# Fitting a minibinder to the loops of a Providencia NAD(P)H-binding protein

This site on an NAD(P)H-binding protein from Providencia mixes two kinds of chemistry. Methionines, prolines and a tryptophan offer nonpolar surface, but they lie among glutamates and backbone groups that are costly to strip of water. A binder has to cover the nonpolar patches while leaving the polar groups solvated or paired, on a surface made mostly of loops.

Target sequence: MKISIIGATGFVGKALVAEALLRHHQVTAISRHSNQLSQHAHLITAVGDITDIPWLTSRLKGQDVVISAFNGGWQNPNLYQDTVAGNQAILHAVQKSMVKRFIVIGGAGSLKIAPNVDLIDSPEFPAEIKPGAQAMREFKNQLQSIDSLDWTYASPAAMLEEGERTETFRLGGNQLLMNGHTPAKISVEDFAVAILDEVNNSQFIRQQFTAAY

Starting binder, a helical protein of 75 residues: DIIDIIILQILAFGGGNLDNELTFKLALRYLKRLAKRENSPELKELAKRFKKAKSAKERKEIVREAMEVYDKIMS

This is the structural model for those sequences.
């Protein structure tokens, strides 16, 4: 498949590029800043401003799948506004490109921790990081009213670190996965496996999913 | 409280960086709050060690220990 990955030089984005290339896909890696990705015969890199909608659209046309791992960074004082603006530009470019399969890497904040209770809505949720999580949940809610895209919203487990590629994990819907009395974990490598499995054999079209050990 | 441990785990492992000053301060706040709410001498000692720790690796290990202590309290 031909796969465009936005945010390709970030933590999750690098793992997605590596997994997609391992599966012999053609990858267009899109980022705002020049970073060195390992050269590969099936890897094309594009550095540019993702809010330049004509430019971004041109990088998405003819692709089979668009995966967005865009994130504005926790230390950004304009995190809410920049997350909203970035995701809107990405959505517009996807729509203009006519690509139907759109996978968004979200956060854990919109996962439920109890019936009808999202993690972000807990009174204990830190005010300092809430703006970014709120922007991402608002984007998920916007996607839910879009019938013209085959979108998927992929949320990591609460613990997401570099680790091993095992191909062995469980899938969940909109609830935070737990092991006993503590949240479950997944490596970023296996989270990328779960996302590329969804590319190969979609189970969560117009849904949220999560993955954890 | 389960919410405190979830947030602590996210701050330590879920995209945060414990070398980052904001992330470190938030994680310490949540570990102290967990220790107080559970009235746990072990968690209070872990919070003191976390405050003194100098590296993200040490800080992550202390959070892992806190998760184990919490799981025992709740079992």
């Amino acid at each position: 498949m031909k796969i465009s990955i936005i945010g390709a030089t970030g933590f999750v984005g690098k793992a997605l590029v590596a997994e997609a290339l391992l599966r012999h896909h053609q990858v267009t890696a899109i980022s705002r800043h020049s970073n060195q990705l390992s050269q590969h015969a099936h890897l094309i890199t594009a550095v540019g401003d993702i809010t330049d909608i004509p430019w971004l659209t041109s990088r998405l046309k003819g692709q089979d799948v668009v995966i967005s791992a865009f994130n504005g960074g926790w230390q950004n004082p304009n995190l809410y506004q920049d997350t909203v603006a970035g995701n809107q530009a990405i959505l517009h470019a996807v729509q203009k490109s006519m690509v139907k399969r759109f996978i968004v890497i979200g956060g854990a904040g919109s996962l439920k921790i109890a019936p009808n209770v999202d993690l972000i809505d807990s009174p204990e949720f830190p005010a300092e990081i809430k703006p970014g999580a709120q922007a991402m949940r608002e984007f998920k809610n916007q996607l839910q009213s879009i019938d013209s895209l085959d979108w998927t919203y992929a949320s990591p487990a609460a613990m997401l670190e570099e680790g091993e590629r095992t191909e062995t994990f469980r899938l969940g819907g909109n609830q935070l996965l737990m092991n006993g009395h503590t949240p479950a974990k997944i490596s970023v490598e296996d989270f990328a496996v779960a996302i590329l499995d969804e590319v190969n054999n979609s189970q969560f079209i117009r849904q949220q999913f999560t993955a954890a050990y | 409280d389960i919410i405190d441990i979830i947030i602590l785990q996210i701050l330590a492992f879920g995209g945060g960086n414990l070398d980052n000053e904001l992330t470190f301060k938030l994680a310490l706040r949540y570990l102290k709050r967990l220790a107080k709410r559970e009235n746990s001498p072990e968690l209070k000692e872990l919070a003191k060690r976390f405050k003194k720790a100098k590296s993200a690796k040490e800080r992550k290990e202390i959070v892992r220990e806190a998760m184990e202590v919490y799981d025992k309290i709740m079992s």

Every structure and binding effect described here is computed, not measured. Each mutant is made from the current lead, the best design so far, and residues belong to the binder unless marked as the target's.

## Helix 1 and its flanking contacts

The first mutant carries Ile3→Val and Gln9→Val, both in helix 1. Ile3 rests on target Ile113, Ser122 and Glu124. Gln9 lies against target Met159 and Pro183 and hydrogen-bonds to the target backbone at Pro183 and Ala184. The pair is predicted to stabilize the complex greatly, and it becomes the current lead. Val3 keeps only target Glu124, while Val9 gives up the hydrogen bonds and adds target Ala158. Met67 also gains contact with target Met159. A compact nonpolar residue probably suits this patch better than an amide, though neither mutation is tested alone.

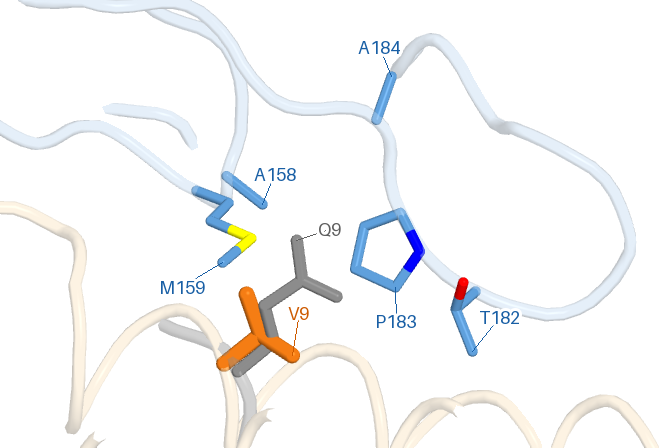
Gln9→Val beside target Ala158, Met159 and Pro183, with the old side chain gray, the new one orange and target residues blue. Here and below, any dashes link polar atoms that lie close in one sampled model; a bond that most other predictions lack is treated as absent in the text.

Next come Asp1→Glu, Asp4→Leu, Ile7→Phe and Tyr70→Val. Both aspartates lie near target Glu124, Ile7 covers target Glu124 through Pro126, and Tyr70 in helix 4 leans on target His181. Against the current lead, the result is predicted to be a poorer binder. Glu1 has no lasting partner, Leu4 meets target Glu124, and Phe7 extends to target Leu119 and Ser122. Val70 moves to target Thr182, and Asp71 loses a hydrogen bond to target His181. Losses around that histidine may outweigh the extra packing.

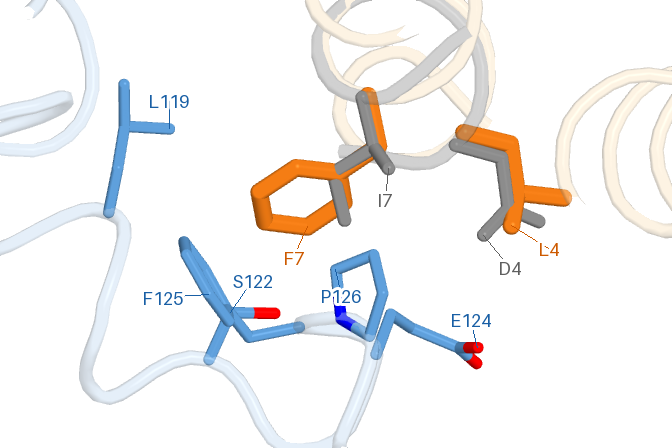
Ile7→Phe and Asp4→Leu with target Leu119, Ser122, Glu124, Phe125 and Pro126.

Here Leu26→Ile and Asp71→Glu are examined. Leu26 in helix 2 touches target Pro126 and Glu128, and Asp71 hydrogen-bonds to the backbone and side chain of target His181. Predicted binding is essentially unaffected, so the lead stays. Both replacements preserve these contacts, and Glu71 adds target Gly180. The similar chemistry plausibly explains the similar result.

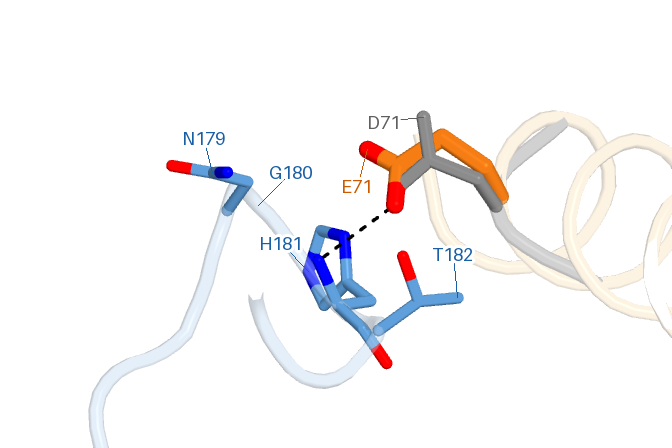
Asp71→Glu beside the target loop from Asn179 to Thr182.

## Around the target's Met159 strand

Val9→Tyr arrives with Gly15→Met, Gly16→Leu and Arg33→Lys. Val9 sits on target Ala158, Met159 and Pro183. In the following loop, Gly15 makes a backbone hydrogen bond to target Trp74, which Gly16 grazes, while Arg33 lies against target Glu124. Computed affinity is far lower than the lead's. Tyr9 keeps its neighbours, Met15 reaches target Val12 and Pro156, and Leu16 covers target Trp74 and Ile129. Lys33 only skims target Glu124, and Arg37 loses its salt bridge there. The tyrosine may be too bulky, or the loop may need the flexibility of Gly15.

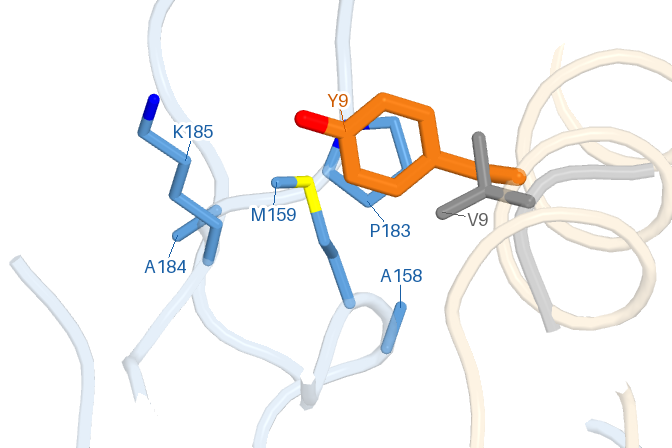
Val9→Tyr among target Ala158, Met159, Pro183 and Ala184.

Another mutant combines Ile5→Leu, Phe13→Val, Leu26→Lys and Arg37→Glu. Ile5 brushes target His181 and Thr182. Phe13 covers target Met159 and Glu161 and bonds backbone to backbone with target Leu160. Leu26 touches target Pro126 and Glu128, and Arg37 pairs with target Glu124. The prediction is a large loss in affinity. Leu5 settles on target Thr182 and Pro183, and Lys26 forms a salt bridge with target Glu128 but leaves the proline. Val13 keeps the backbone bond yet loses target Glu161, and Glu37 disengages. Reduced cover of the strand and charge reversal near an acidic loop are both plausible costs.

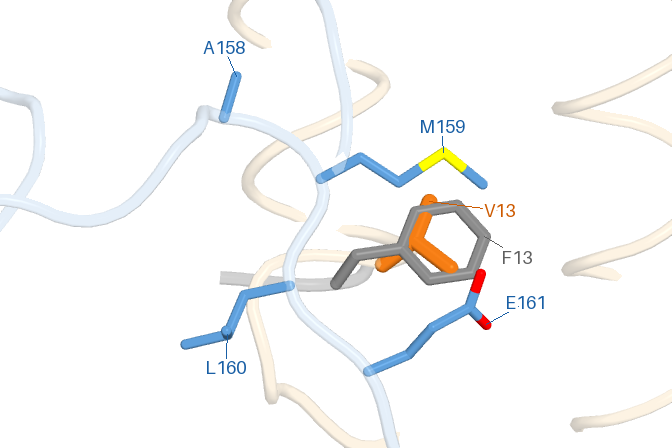
Phe13→Val alongside target Ala158, Met159, Leu160 and Glu161.

Ile10→Lys, Arg29→Val, Arg37→Lys and Met67→Arg are tried together. Ile10 contacts target Ala108 and Ala158, the arginines pair with target Glu128 and Glu124 respectively, and Met67 lies on target Met159 and Thr182. By the model's reckoning, this is a much weaker binder than the lead. It cannot be placed reliably on the target, so its contacts are unknown. Putting charges at two nonpolar contact positions is a likely cause.

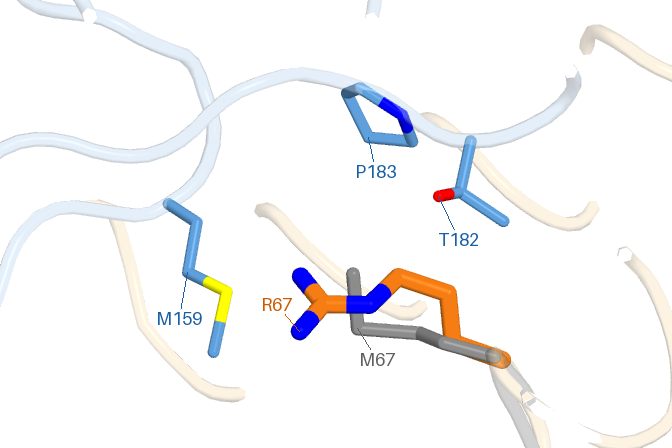
Met67→Arg, superimposed on the earlier design's pose, near target Met159, Thr182 and Pro183.

The next set is Phe13→Asn, Gly14→Leu, Leu26→Trp and Arg29→Pro. Phe13 covers the target strand, Gly14 grazes target Trp74 and Ala158, and Leu26 and Arg29 both engage target Glu128. These mutations are expected to destabilize the complex severely. Asn13 hydrogen-bonds to the backbone of target Leu160 but loses target Glu161. Leu14 and Trp26 both reach target Ile129, while Pro29 forfeits the salt bridge. Proline probably disturbs helix 2, compounding the loss of the Phe13 ring.

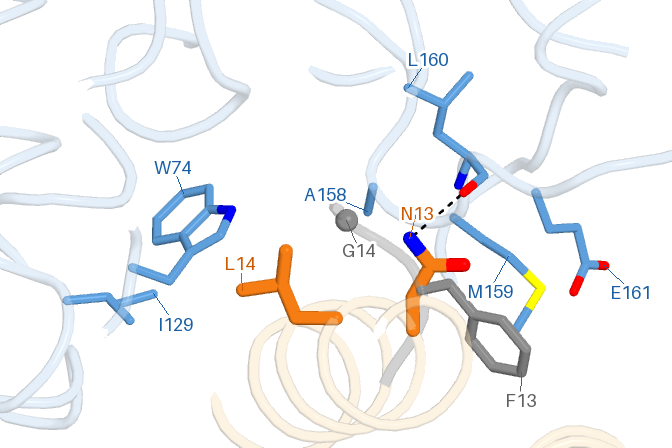
Phe13→Asn and Gly14→Leu with target Trp74, Ile129 and Ala158 through Glu161.

Val3→Asn, Asp4→Thr, Ile10→Val and Gly15→Ser follow. Val3 and, more faintly, Asp4 touch target Glu124, Ile10 meets target Ala108 and Ala158, and Gly15 bonds to target Trp74. The mutant is predicted to be a far poorer binder than the lead. The binder shifts on the target: Asn3 stays by target Glu124, Thr4 loses contact, Val10 moves to target Pro126 and Ser15 skims target Met159. A shorter side chain at position 10 may seat helix 1 less securely, although the shift makes individual effects hard to separate.

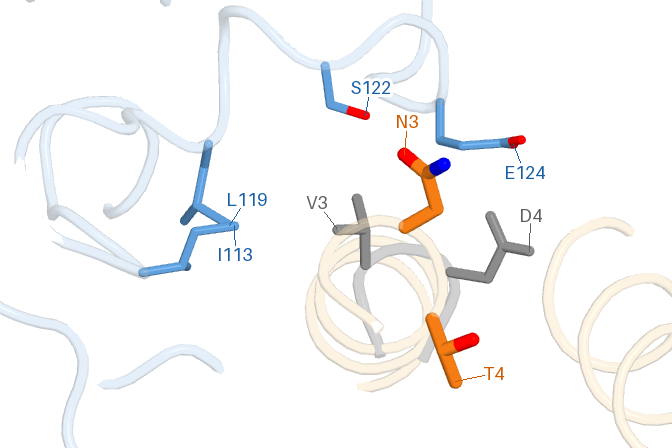
Val3→Asn and Asp4→Thr near target Ile113, Leu119, Ser122 and Glu124.

Here Ile10→Phe is examined with Tyr30→Glu. Ile10 touches the same target alanines, while Tyr30 lies on target Glu124 and Pro126 and hydrogen-bonds to that glutamate's backbone. Modelled binding is about unchanged, and the lead is retained. Phe10 reaches target Ala108, Leu119, Phe125 and Ile129, whereas Glu30 makes only glancing contact. Position 10 apparently has room for a larger hydrophobe, whose packing may offset the loss of the tyrosine.

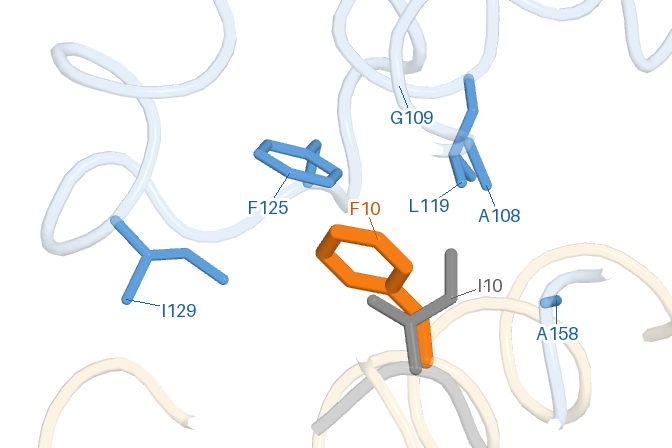
Ile10→Phe among target Ala108, Leu119, Phe125, Ile129 and Ala158.

In helix 4, Met67→Phe is paired with Met74→Ser. Met67 rests on target Met159 and Thr182, and Met74 meets target His181 through packing and a backbone hydrogen bond. Predicted affinity falls far below the lead's. Phe67 adds target Pro183 and Ser74 still touches the histidine, but Val9 loses that proline and Phe13 loses its bond to target Leu160. The rigid ring may crowd helix 1 where a flexible methionine can yield.

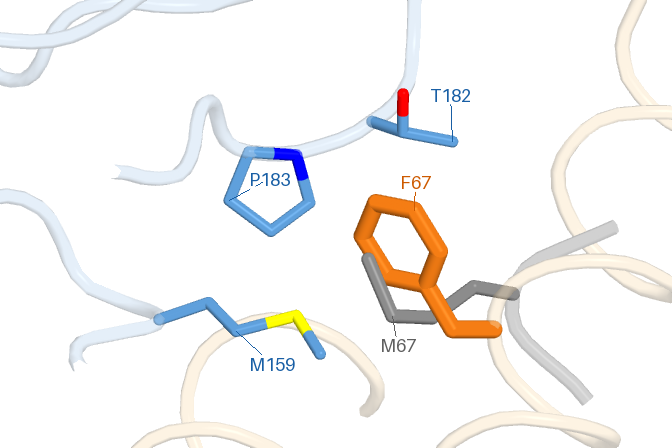
Met67→Phe beside target Met159, Thr182 and Pro183.

Val9→Phe comes with Leu26→Ile, Arg33→Lys and Ser75→Gln. Val9 occupies its patch on target Ala158, Met159 and Pro183, Leu26 and Arg33 line the target's acidic loop, and Ser75 grazes target His181. The calculation gives a large loss in affinity. Phe9 exchanges target Ala158 for Thr182, Ile26 keeps its contacts, and Lys33 and Gln75 contribute little. As with tyrosine, excess bulk at position 9 is a reasonable inference. However, both mutants also carry Lys33 and lose the Arg37 salt bridge.

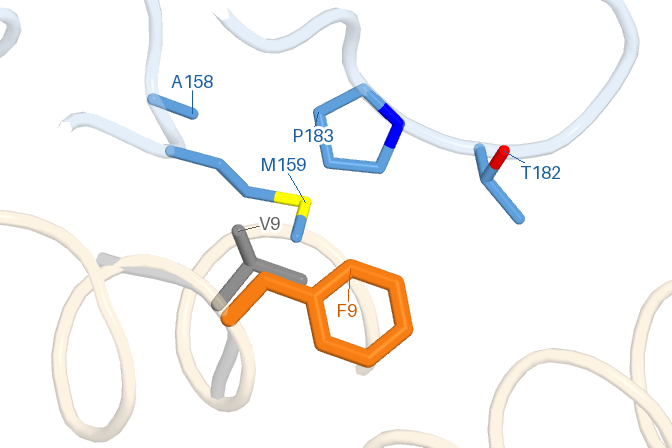
Val9→Phe with target Ala158, Met159, Thr182 and Pro183.

Asp1→Lys and Phe13→Ile change an acid close to target Glu124 and the ring covering target Met159 and Glu161. By the model's reckoning, this mutant binds more weakly than the lead. Lys1 forms a salt bridge to target Glu124, but Arg37 loses its own, so one ion pair may simply replace another. Ile13 retains the ring's partners, although Arg64 slips off target Met159. A branched side chain may cover the strand less well than a flat ring.

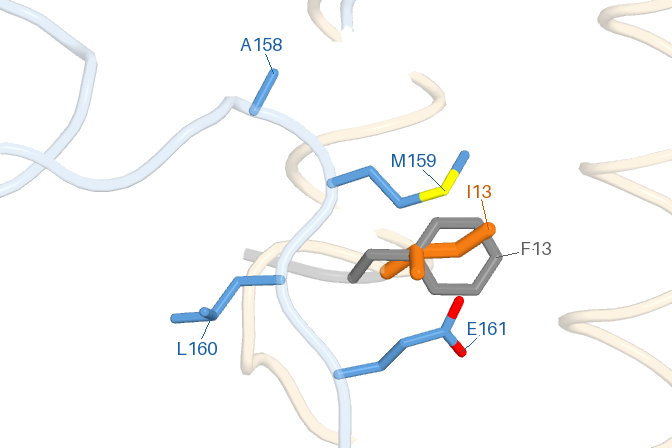
Phe13→Ile alongside target Met159, Leu160 and Glu161.

## The target's Trp74 and His181 loops

This mutant combines Ile2→Val, Gly16→Phe, Thr23→Ile and Asp71→Glu. Ile2 touches target Met178, Gly16 grazes target Trp74, Thr23 in helix 2 has no lasting partner, and Asp71 bonds to target His181. The set is predicted to stabilize the complex, and all four mutations pass into the current lead. Phe16 covers target Trp74 and Ile129, and Ile23 and Asn20 join it on the tryptophan. Val2 makes looser contact, while Glu71 keeps the hydrogen bonds and adds target Gly180. Since Glu71 earlier appeared in a neutral mutant, burial of the tryptophan is the likelier explanation, though it is not isolated.

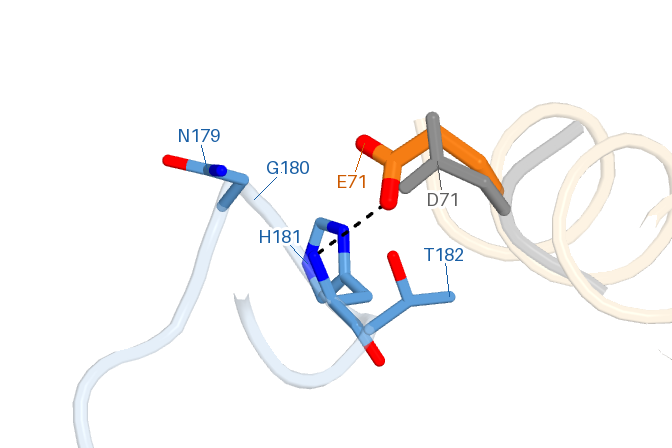
Asp71→Glu with target Asn179, Gly180, His181 and Thr182.

Ile5→Val and Glu71→Leu are made on this lead. Ile5 brushes target His181 and Thr182, and Glu71 hydrogen-bonds to that histidine. The pair is predicted to leave a poorer binder. Val5 remains peripheral, Leu71 touches only target Thr182, and Arg64 and Met67 come off target Met159. Leucine's side chain cannot accept hydrogen bonds, which probably accounts for part of the cost.

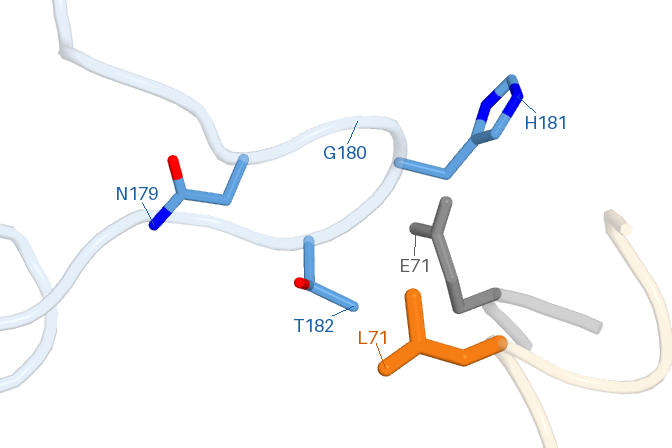
Glu71→Leu beside target Gly180, His181 and Thr182.

Here Ile23→Trp and Tyr30→His are examined. Ile23 sits on target Trp74, and Tyr30 holds target Glu124 and Pro126. Binding is predicted to diminish. Trp23 adds target Ile129, but Asn20 loses target Trp74 and Leu22 loses target Glu128. His30 gives up both the backbone hydrogen bond and the proline contact. Crowding at position 23 may contribute, as may removing Tyr30 without the possible compensation of Phe10.

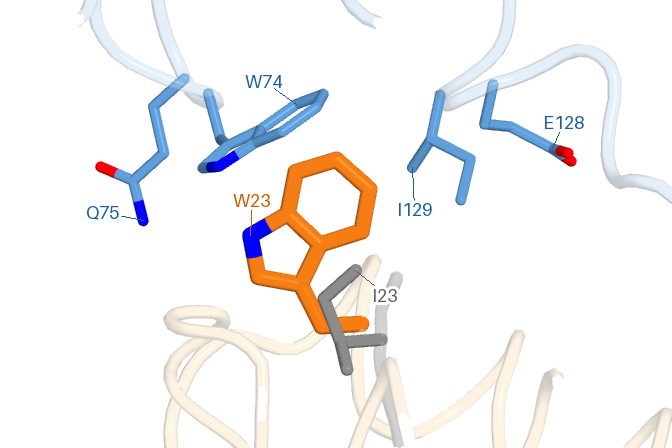
Ile23→Trp near target Trp74, Gln75, Glu128 and Ile129.

Asp1→Gly, Val9→Asn, Phe16→Gly and Met67→Glu are tried together. Asp1 lies near target Glu124, Val9 and Met67 share target Met159, and Phe16 spans target Trp74 and Ile129. Expected affinity is far lower than the lead's. Gly1 has no stable contact, Asn9 loses target Ala158, and Gly16 and Glu67 only skim the surface. Nonpolar cover is reduced at two patches at once, which likely explains the size of the drop.

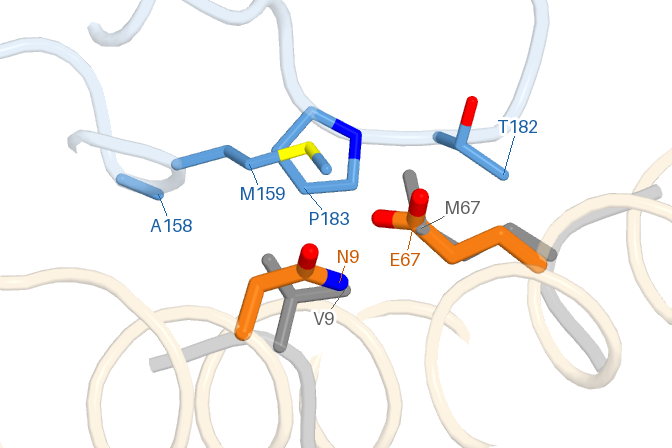
Val9→Asn and Met67→Glu with target Ala158, Met159, Thr182 and Pro183.

Ile10→Thr is combined with Asn20→Pro, Leu26→Ile and Met74→Lys. Ile10 touches target Ala158, Asn20 target Trp74, Leu26 target Pro126 and Glu128, and Met74 target His181. The model predicts a large loss in affinity. Ile26 and Lys74 keep their partners, but Thr10 makes only faint contact, and both Pro20 and Ile23 are off the tryptophan. A small polar residue probably underfills position 10, and proline may reshape the loop before helix 2.

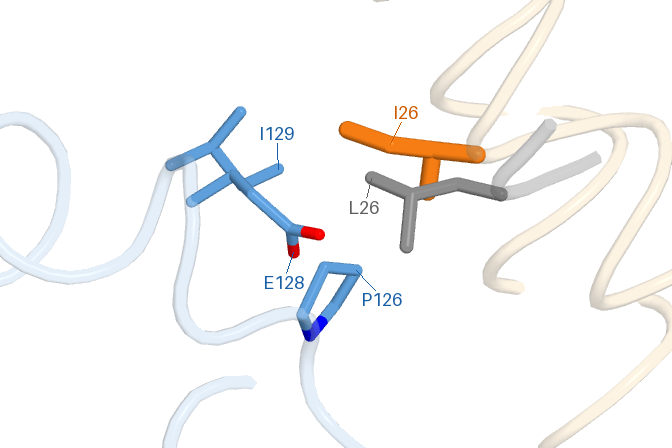
Leu26→Ile beside target Pro126, Glu128 and Ile129.

## The whole interface

The best design carries Ile2→Val, Ile3→Val, Gln9→Val, Gly16→Phe, Thr23→Ile and Asp71→Glu. Its interface is modelled with confidence, and it is predicted to bind far better than the starting binder.

Final sequence: DVVDIIILVILAFGGFNLDNELIFKLALRYLKRLAKRENSPELKELAKRFKKAKSAKERKEIVREAMEVYEKIMS

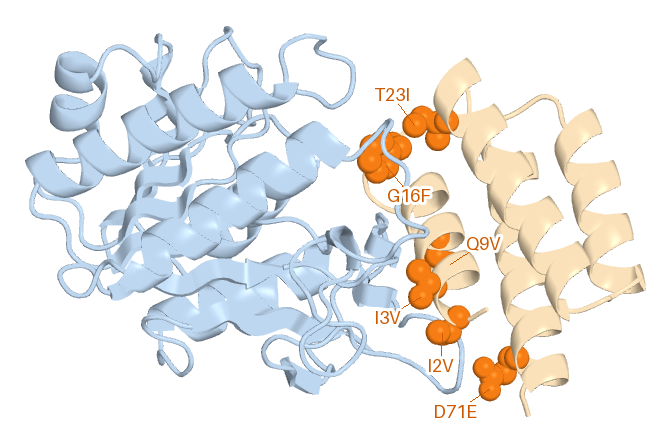
The final complex, with the target pale blue, the binder pale orange and side chains that differ from the start shown as orange spheres.

The predictions favor a nonpolar face on helix 1 with carefully sized side chains, although every preference is inferred from mutations made in combination. Position 9 does best with a compact valine against target Ala158, Met159 and Pro183. Position 10 accepts isoleucine or phenylalanine, and position 13 favors an aromatic ring over the target strand, with its backbone bonded to target Leu160. Ile6, never varied, extends this face to target Leu119, Leu176 and Met178.

Around that core, the predictions favor Phe16 and Ile23 on target Trp74, and Leu26 and Tyr30 by target Pro126. In helix 4 they favor a flexible Met67 on target Met159, with Tyr70 and an acidic residue at position 71 engaging target His181. They disfavor aromatic or polar residues at position 9, small or charged ones at 10, rings or charges at 67, and proline in or just before helix 2. Added contacts and salt bridges tend to bring no predicted gain when existing ones are lost in exchange.